A phenylalanine on a strand of phenylethanolamine N-methyltransferase from Galeoidea offers an aromatic ring, and several side chains of a starting nanobody gather against it. All structures and binding effects described here are computed, so however plausible they seem, they are predictions and not measurements.

Target sequence: MDVGSSPLWDLRHLFQTDTEFVSFREKWQEKEKKLRDSIKQVLKCDVHQNNPLHPVELEPVDCLMTSLCLEAACKDKAAYCTAVRNVTSLLKPGGMLIMITVLNETFYTVDKHKFSCLKFDQAFLEKTLKEAGYEIEQLENFIIPKTINTISDCDAAIFLVARKKECFVLNQ

Starting nanobody: QVQLVESGGGLVQAGGSLRLSCAASGFTSMILYMAWYRQAPGKEREWVAAINILYGETKYADSVKGRFTISRDNAKNTVYLQMNSLKPEDTAVYYCYVQSKGEYWGQGTQVTVSA

Computed backbone of the complex, before any changes:
């Protein structure tokens, strides 16, 4: 780490007036409110069911987003593959999956309570998605040093974007 | 371009308070971990406080626990270090650290605590 002087700046200087500071905070609060106002439904979801939203029947969607869910919900790799296929049924052909998951995690902690998690590597993840009919368009691996991770025993986090192939649509 | 901009350092009397800010910009990947380190003259850089963003956990070095508070503004990728009950031993250059696809360091901000 080298010498270069960082500009010393003060919150008052960065926000020259009280109006600028209030406007800044209101933009942050406005983004949070906009997200909440955009939620149309909150539904019960069981990824182990063929229709995870059973008994609700939704039209297939354009984008499915999941974060730290499937690896916590599944006891083994077979259940994981099934759960992936189940949630994939909610997505239109040509639709997009956005996933955040972790690699080689056996547990995570919430308020000092320890929960089990399905252990798998990147090769398994990619194979499972490809077999479920996805083309992976983006995959980023974020190595997590053990020295900074006190919540779980994972090796890395994965961010990926995958597209459900339209080639599974039969010509009839 | 990735850029980490620290601010809020300065001169303060013992027992006083300062608030450091680190604004992170230019990241094209997720930020997983943000932290503050410090380096006093003639000493090695030492860890002070961290936020594990993936899991939302905060951690503190024993020497600052109870006096310093790390927090984050998710909308701006900005991390703060509120430093209370400052001691002359807290005098150091404070560095912002971010872990994403790699490790990134700020240029540092000087904190000087006079007796």
């Amino acid at each position: 780490m080298d010498v270069g002087s960082s500009p010393l700046w003060d919150l008052r200087h960065l926000f020259q007036t009280d109006t600028e500071f209030v406007s800044f905070r209101e933009k942050w609060q406005e983004k949070e409110k906009k997200l909440r106002d955009s939620i149309k439904q909150v539904l019960k979801c069981d990824v182990h069911q063929n229709n995870p939203l059973h008994p609700v029947e939704l039209e297939p969607v354009d984008c499915l987003m999941t974060s730290l869910c499937l690896e916590a919900a599944c006891k083994d790799k077979a259940a994981y593959c099934t759960a992936v296929r189940n949630v994939t049924s909610l997505l239109k052909p040509g639709g997009m999956l956005i996933m955040i998951t972790v690699l080689n995690e056996t547990f995570y902690t919430v308020d000092k309570h320890k929960f089990s998690c399905l252990k798998f590597d990147q090769a398994f993840l990619e194979k499972t998605l490809k077999e479920a009919g996805y083309e992976i368009e983006q995959l980023e691996n974020f190595i997590i040093p053990k020295t900074i991770n006190t919540i779980s025993d994972c090796d890395a986090a994965i961010f990926l974007v995958a597209r459900k192939k339209e080639c599974f649509v039969l010509n009839q | 371009q990735v850029q980490l901009v620290e601010s809020g350092g300065g001169l303060v009397q013992a027992g006083g308070s300062l608030r450091l800010s680190c604004a992170a910009s230019g990241f094209t990947s997720m930020i997983l971990y943000m932290a503050w380190y410090r380096q006093a003259p003639g000493k090695e850089r030492e860890w002070v406080a961290a936020i594990n963003i993936l899991y939302g956990e905060t951690k503190y070095a024993d020497s600052v626990k109870g006096r310093f508070t790390i927090s984050r503004d998710n909308a701006k990728n900005t991390v703060y270090l509120q430093m209370n009950s400052l001691k002359p031993e807290d005098t150091a250059v404070y560095y912002c650290y971010v872990q994403s696809k790699g490790e990134y360091w700020g240029q540092g901000t000087q904190v000087t605590v006079s007796a």

Numbering runs sequentially along each chain and follows no antibody scheme. The phenylalanine is target F142, met by the binder's CDR1 and CDR3 loops, while CDR2 lies against target L68, T150 and I151. Each trial mutates the best design so far, called the baseline, and is compared with it.

Trial 1. What happens with L32F in CDR1 and Y55T in CDR2?

Prediction: The pair scores below the baseline and is dropped. Binder L32 rests against target F142 and I144, while binder Y55 lies on target I151 and hydrogen-bonds to E105 and S152. The variant cannot be placed reliably. Threonine probably lacks tyrosine's reach, though the bulkier ring at 32 may share the blame.

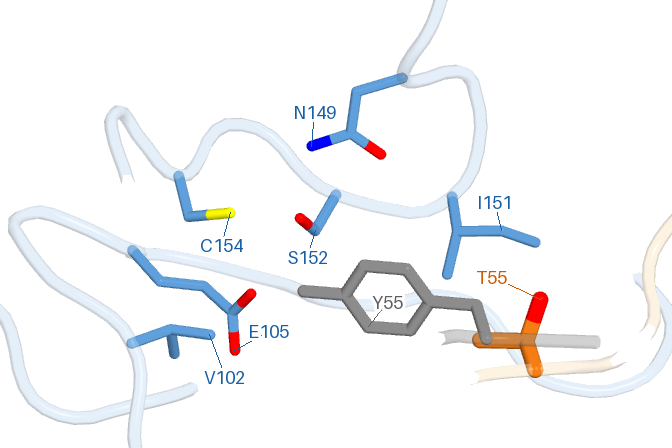
Y55T laid onto the earlier pose, with the old side chain gray, the new one orange and target residues, including E105, I151 and S152, blue. Dashes in these pictures mark polar contacts in a single prediction; the description keeps to bonds found in a majority of the models.

Trial 2. How does A50L in CDR2 fare?

Prediction: It scores far above the baseline and is kept. Alanine has no lasting contact, whereas leucine reaches target T150. The binder shifts: its Y33 gains a hydrogen bond to target N149, its Y37 meets target I148 and its L54 meets target I100, although its Y55 stops packing against target S152. The larger hydrophobic side chain plausibly fills a gap beside the target loop that carries T150.

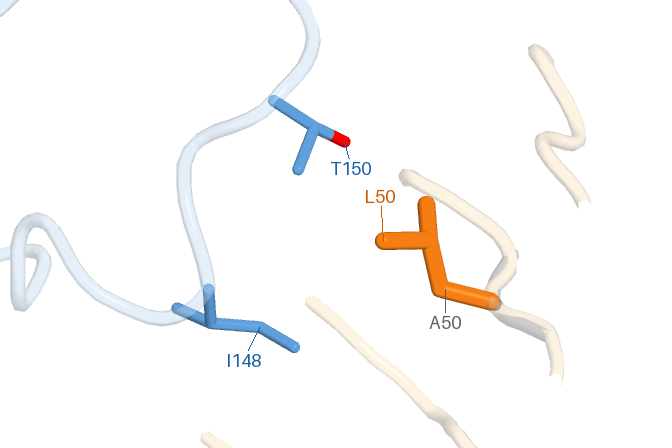
A50L beside target I148 and T150, with the old binder laid onto the new pose.

Trial 3. What do Y33R in CDR1 and Q99G in CDR3 do together?

Prediction: The variant scores far below the baseline, which stands. Binder Y33 covers target I148 and hydrogen-bonds to N149, and binder Q99 bonds to the backbone of target I143 and touches P145. No dependable pose emerges. Arginine puts charge beside a hydrophobic residue and glycine removes a side chain, so either could be responsible.

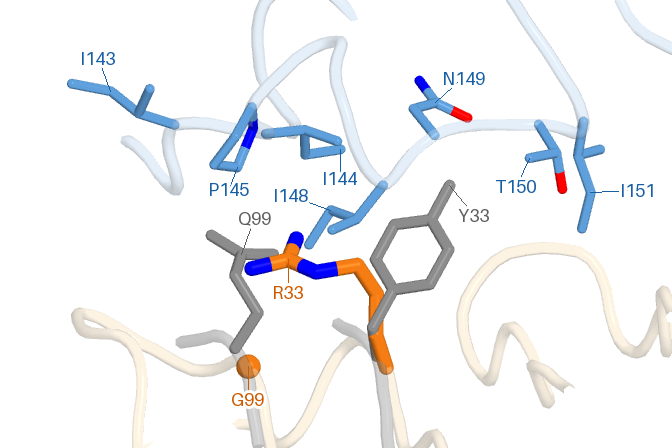
Y33R and Q99G near target I143, P145, I148 and N149.

Trial 4. What is the effect of S100T in CDR3?

Prediction: Scoring far below the baseline, it is discarded. Binder S100 only grazes target F142, and with threonine the binder's placement becomes uncertain. So light a contact does not explain so large a loss.

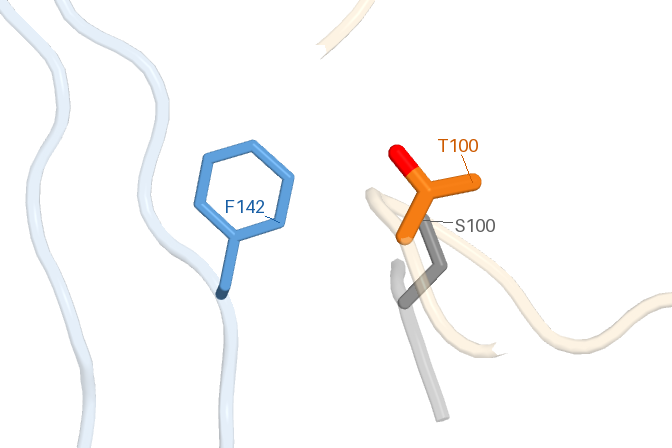
S100T beside target F142.

Trial 5. Where do L54N and G56A, both in CDR2, leave the design?

Prediction: It scores far below the baseline, and neither mutation stays. Binder L54 leans on target I100, while binder G56 has no regular partner. The variant has no convincing pose. A polar amide may suit that hydrophobic contact poorly, or alanine may restrict a turn that relies on glycine.

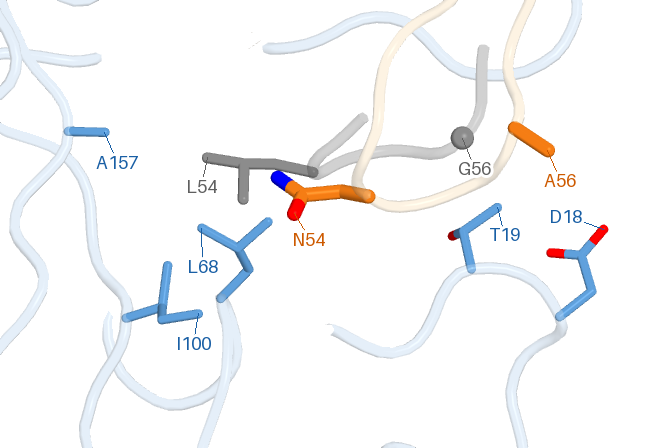
L54N and G56A laid onto the earlier pose, near target L68, I100 and A157.

Trial 6. What comes of Q99N in CDR3?

Prediction: This scores above the baseline and replaces it. One methylene shorter, asparagine gives up the hydrogen bond to the backbone of target I143 and only brushes I143, I144, P145 and I148. Elsewhere, binder Y33 gains packing against target N149, and binder L54 against target L68. The benefit may be indirect, with the shorter amide letting other residues settle.

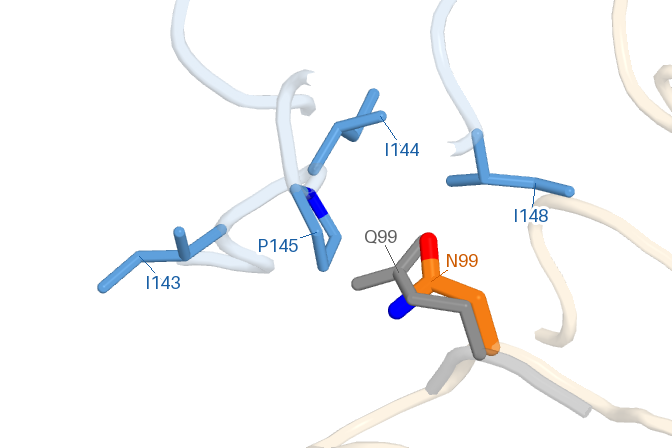
Q99N among target I143, I144, P145 and I148.

Trial 7. How does the design respond to S29H and M34L in CDR1?

Prediction: The pair scores far below the baseline and is set aside. Binder S29 sits against target F142, and binder M34 makes no sustained contact. With no trustworthy pose for the variant, the contacts leave the cause open.

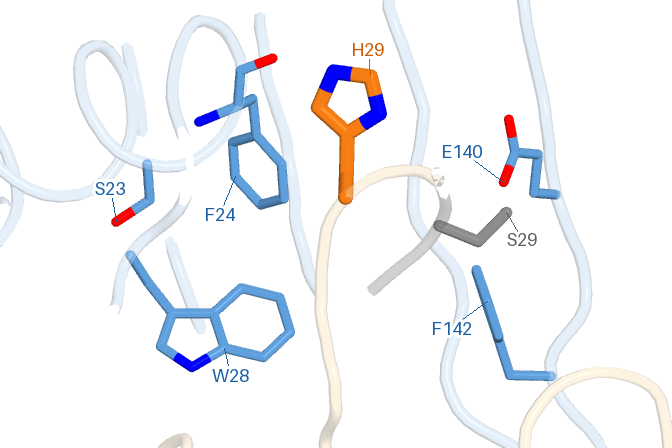
S29H laid onto the earlier pose, near target W28, E140 and F142.

Trial 8. What does S100T do now that its CDR3 neighbor is N99?

Prediction: It scores below the baseline and is not kept. Threonine, like serine, skims target F142 and I143, but binder L54 loses its contacts with target L68 and I100. The branched side chain may nudge CDR3 and alter how the whole binder sits.

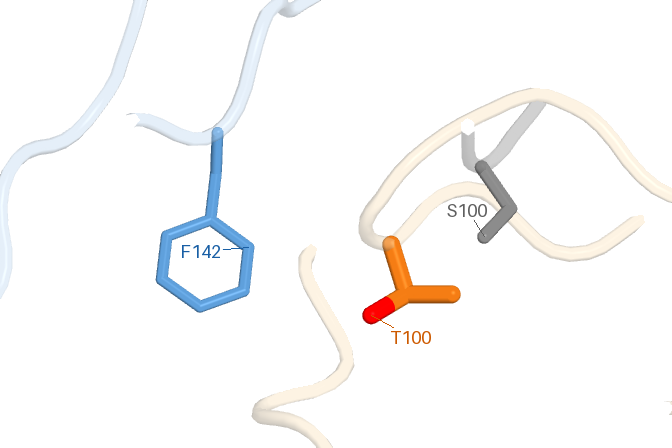
S100T next to target F142.

Trial 9. What follows from L50F in CDR2 with S100G in CDR3?

Prediction: Together they score far below the baseline, so both are dropped. Binder L50 fits against target I148 and T150, while binder S100 lightly touches target F142 and I143. The variant's position is unresolved. Phenylalanine may be too bulky for leucine's space, or glycine may loosen CDR3.

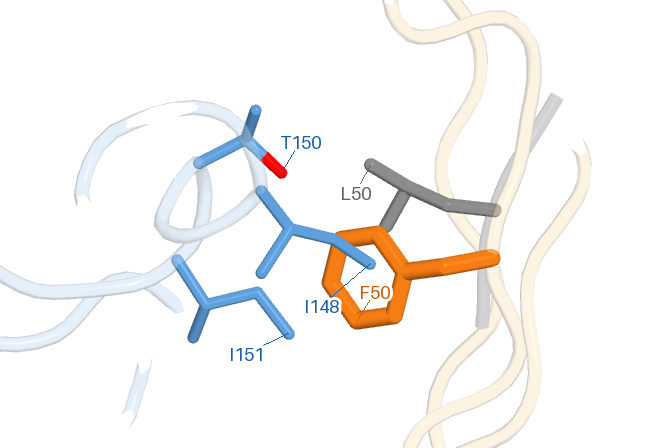
L50F near target I148, T150 and I151.

Trial 10. How do Y55G and E57G in CDR2 compare with the baseline?

Prediction: They score far below it and are discarded. Binder Y55 contacts target L68, Y108 and I151 and hydrogen-bonds to E105. Binder E57 lies on target V110 and bonds to the backbone of D111. Two glycines remove these side chains and add flexibility, which probably explains why no clear pose is found.

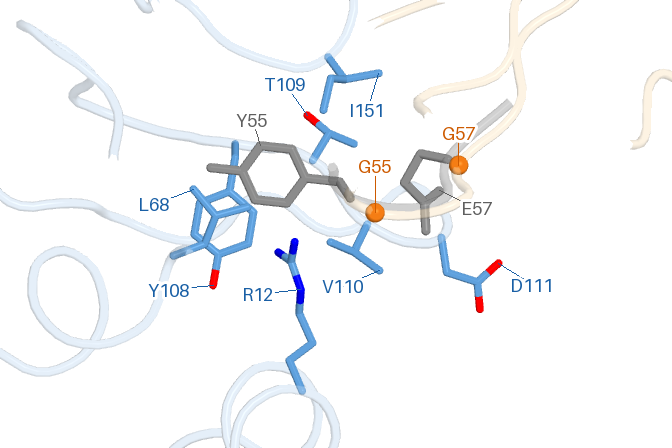
Y55G and E57G laid onto the earlier pose, near target L68, Y108, V110, D111 and I151.

Trial 11. What if N52S in CDR2 accompanies S100T in CDR3?

Prediction: The combination scores above the baseline, and both mutations carry forward. Binder S52 touches target I151 more lightly than asparagine does, and position 100 still skims target F142 and I143. Binder Y55 gains packing against target E105 and S152, plus a hydrogen bond to S152. Meanwhile, binder L54 leaves target I100, and binder K59 loses its bond to the backbone of target T150. Because S100T alone scores below this same baseline, the gain points to N52S, which perhaps gives Y55 room to settle.

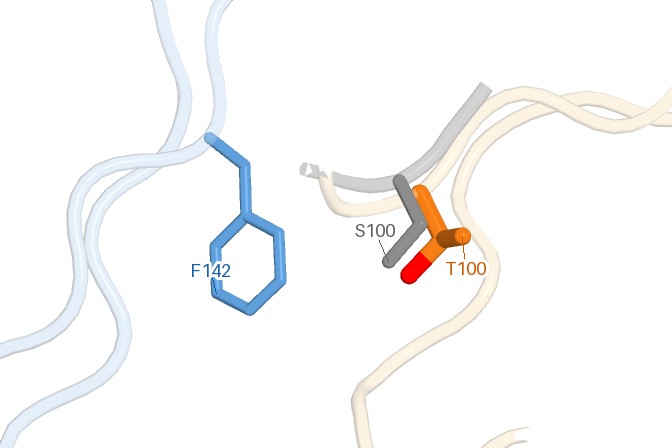
S100T with target F142 alongside.

Trial 12. What does E57Q in CDR2 bring?

Prediction: The mutant scores far below the baseline, so E57 stays. This glutamate rests on target V110 and I151 and hydrogen-bonds to the backbone of D111. Glutamine has nearly the same shape yet yields no reliable pose, suggesting that the charge, or the carboxylate's strength as a hydrogen-bond acceptor, matters.

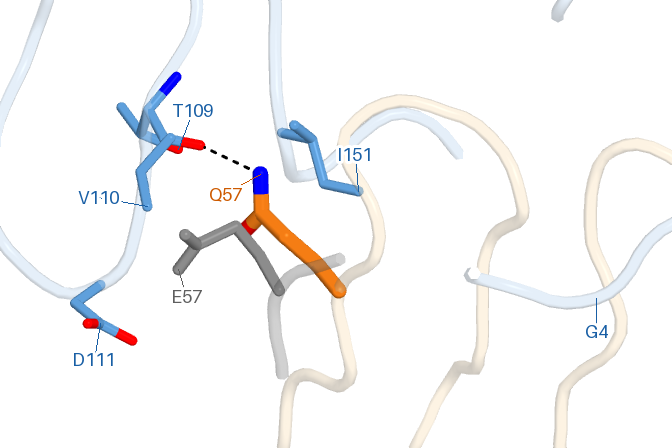
E57Q near target V110, D111 and I151.

Trial 13. How does S52A in CDR2 turn out?

Prediction: Alanine scores far below the baseline and is rejected. Binder S52 only grazes target I151, so that contact does not explain why the variant lacks a settled pose. With serine apparently preferred to both asparagine and alanine, a small polar group may help shape CDR2.

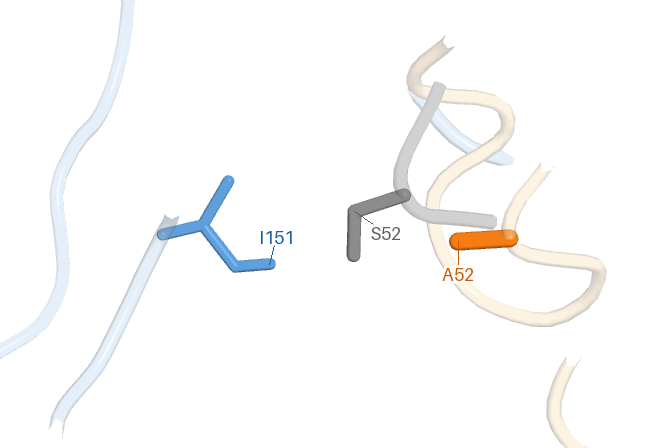
S52A beside target I151.

Trial 14. What results from I53Y and Y55G in CDR2?

Prediction: This design scores far below the baseline and goes no further. Binder I53 just reaches target W28, whereas binder Y55 nestles among target L68, Y108 and I151 and hydrogen-bonds to E105 and S152. The variant cannot be positioned with confidence. Losing Y55 is the likelier cause, but the added bulk at 53 is not tested alone.

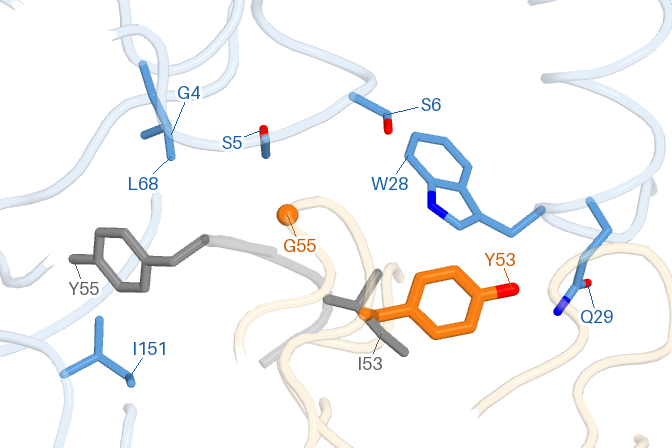
Y55G and I53Y laid onto the earlier pose, near target W28, L68 and I151.

Trial 15. What do S29H and M34L in CDR1 do on the present baseline?

Prediction: This time the pair scores above the baseline and is adopted. Binder H29 keeps the contact with target F142 and adds a hydrogen bond to E140, a dual role that suits a polar ring. Position 34 still has no steady partner. As the pose shifts, binder W47 meets target T150 and binder K101 bonds to the backbone of target N141. Neither mutation can be credited alone. Since trial 7 the baseline has acquired Q99N, N52S and S100T, so the pair's effect appears to depend on that background.

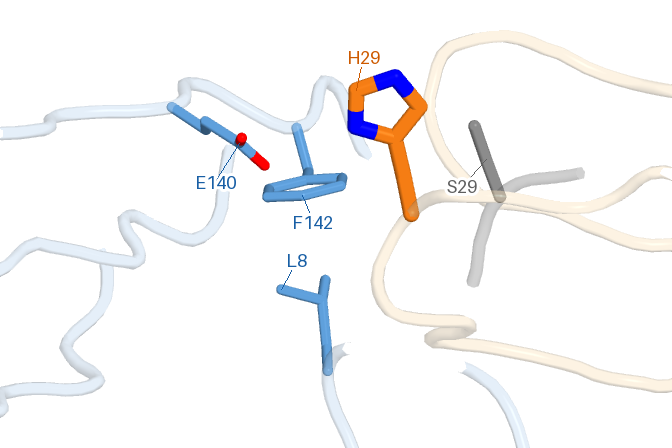
S29H near target L8, E140 and F142.

Trial 16. Where does M30F in CDR1 with L50A in CDR2 land?

Prediction: It scores below the baseline, which is retained. Binder M30 contacts target I100 and F142, whereas phenylalanine keeps F142 and trades I100 for L14 and F159. Alanine at binder position 50 loses target T150 and scarcely reaches I148. The binder moves, its K59 meeting target T150 and its Y33 leaving target I151. Trial 2 makes L50A the natural suspect, while the effect of M30F itself is unknown.

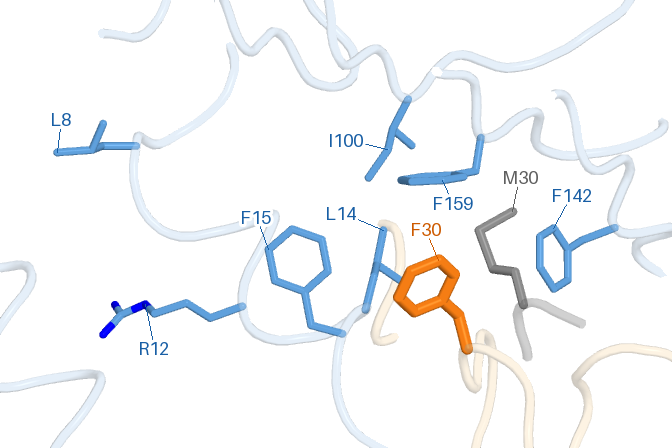
M30F among target L14, I100, F142 and F159.

Trial 17. How do Y97F and N99S in CDR3 perform?

Prediction: They score far below the baseline and are dropped. Either ring at binder position 97 lies against target I148. Binder N99, which in this baseline hydrogen-bonds to the backbone of target I143, becomes a serine that merely brushes I148. The pose shifts, taking binder Y37 and L50 off target I148 and binder Y33 off target I151. Serine may be too short to hold the backbone bond, though the missing tyrosine hydroxyl could also contribute.

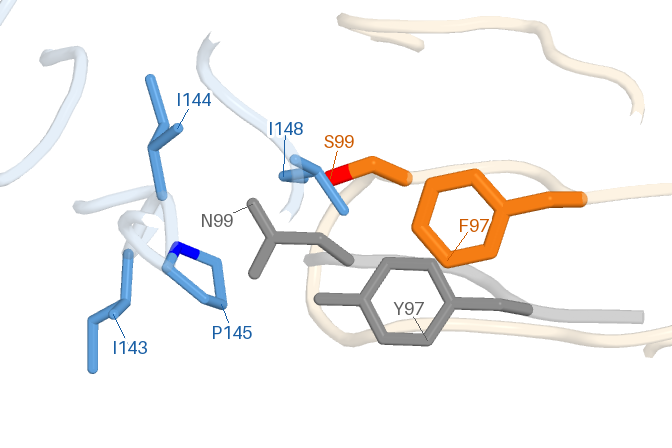
N99S and Y97F near target I143, I144, P145 and I148.

The best design is that of trial 15, which carries S29H, M34L, A50L, N52S, Q99N and S100T. It scores far above the starting nanobody, and its interface is predicted with confidence.

Final sequence: QVQLVESGGGLVQAGGSLRLSCAASGFTHMILYLAWYRQAPGKEREWVALISILYGETKYADSVKGRFTISRDNAKNTVYLQMNSLKPEDTAVYYCYVNTKGEYWGQGTQVTVSA

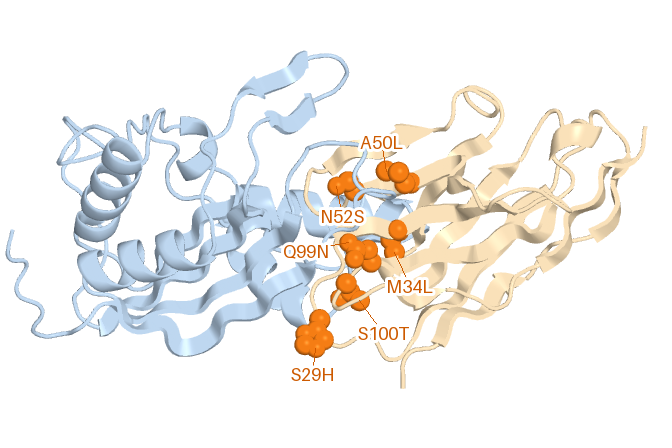
The whole final complex, with the target pale blue, the binder pale orange and the side chains that differ from the start as orange spheres.

The predictions favor a binder that covers both target F142 and the target loop from I148 to I151. Around F142, that means hydrophobic side chains at binder positions 30 and 32 and, in a suitable background, a histidine at 29 that reaches target E140. Along the loop, it means a medium-sized hydrophobic residue, leucine, at binder position 50, accompanied by the binder's aromatic Y33, Y37, W47 and Y97.

In CDR2, the favored design has a small hydroxyl side chain at 52, a hydrophobic one at 54, and a tyrosine at 55 that both packs and hydrogen-bonds to target E105 and S152. Glutamate is preferred to glutamine at 57, even though the final model puts it near the like charge of target D111. In CDR3, N99 and K101 bond to the target backbone on either side of F142.

The predictions argue against alanine at binder positions 50 and 52. Less directly, because the evidence comes from paired mutations, they discourage replacing Y33, L54 or Y55, putting a ring at 50, or removing the amide at 99. They also caution against judging a mutation from one background, since the same change can score below one baseline and above another.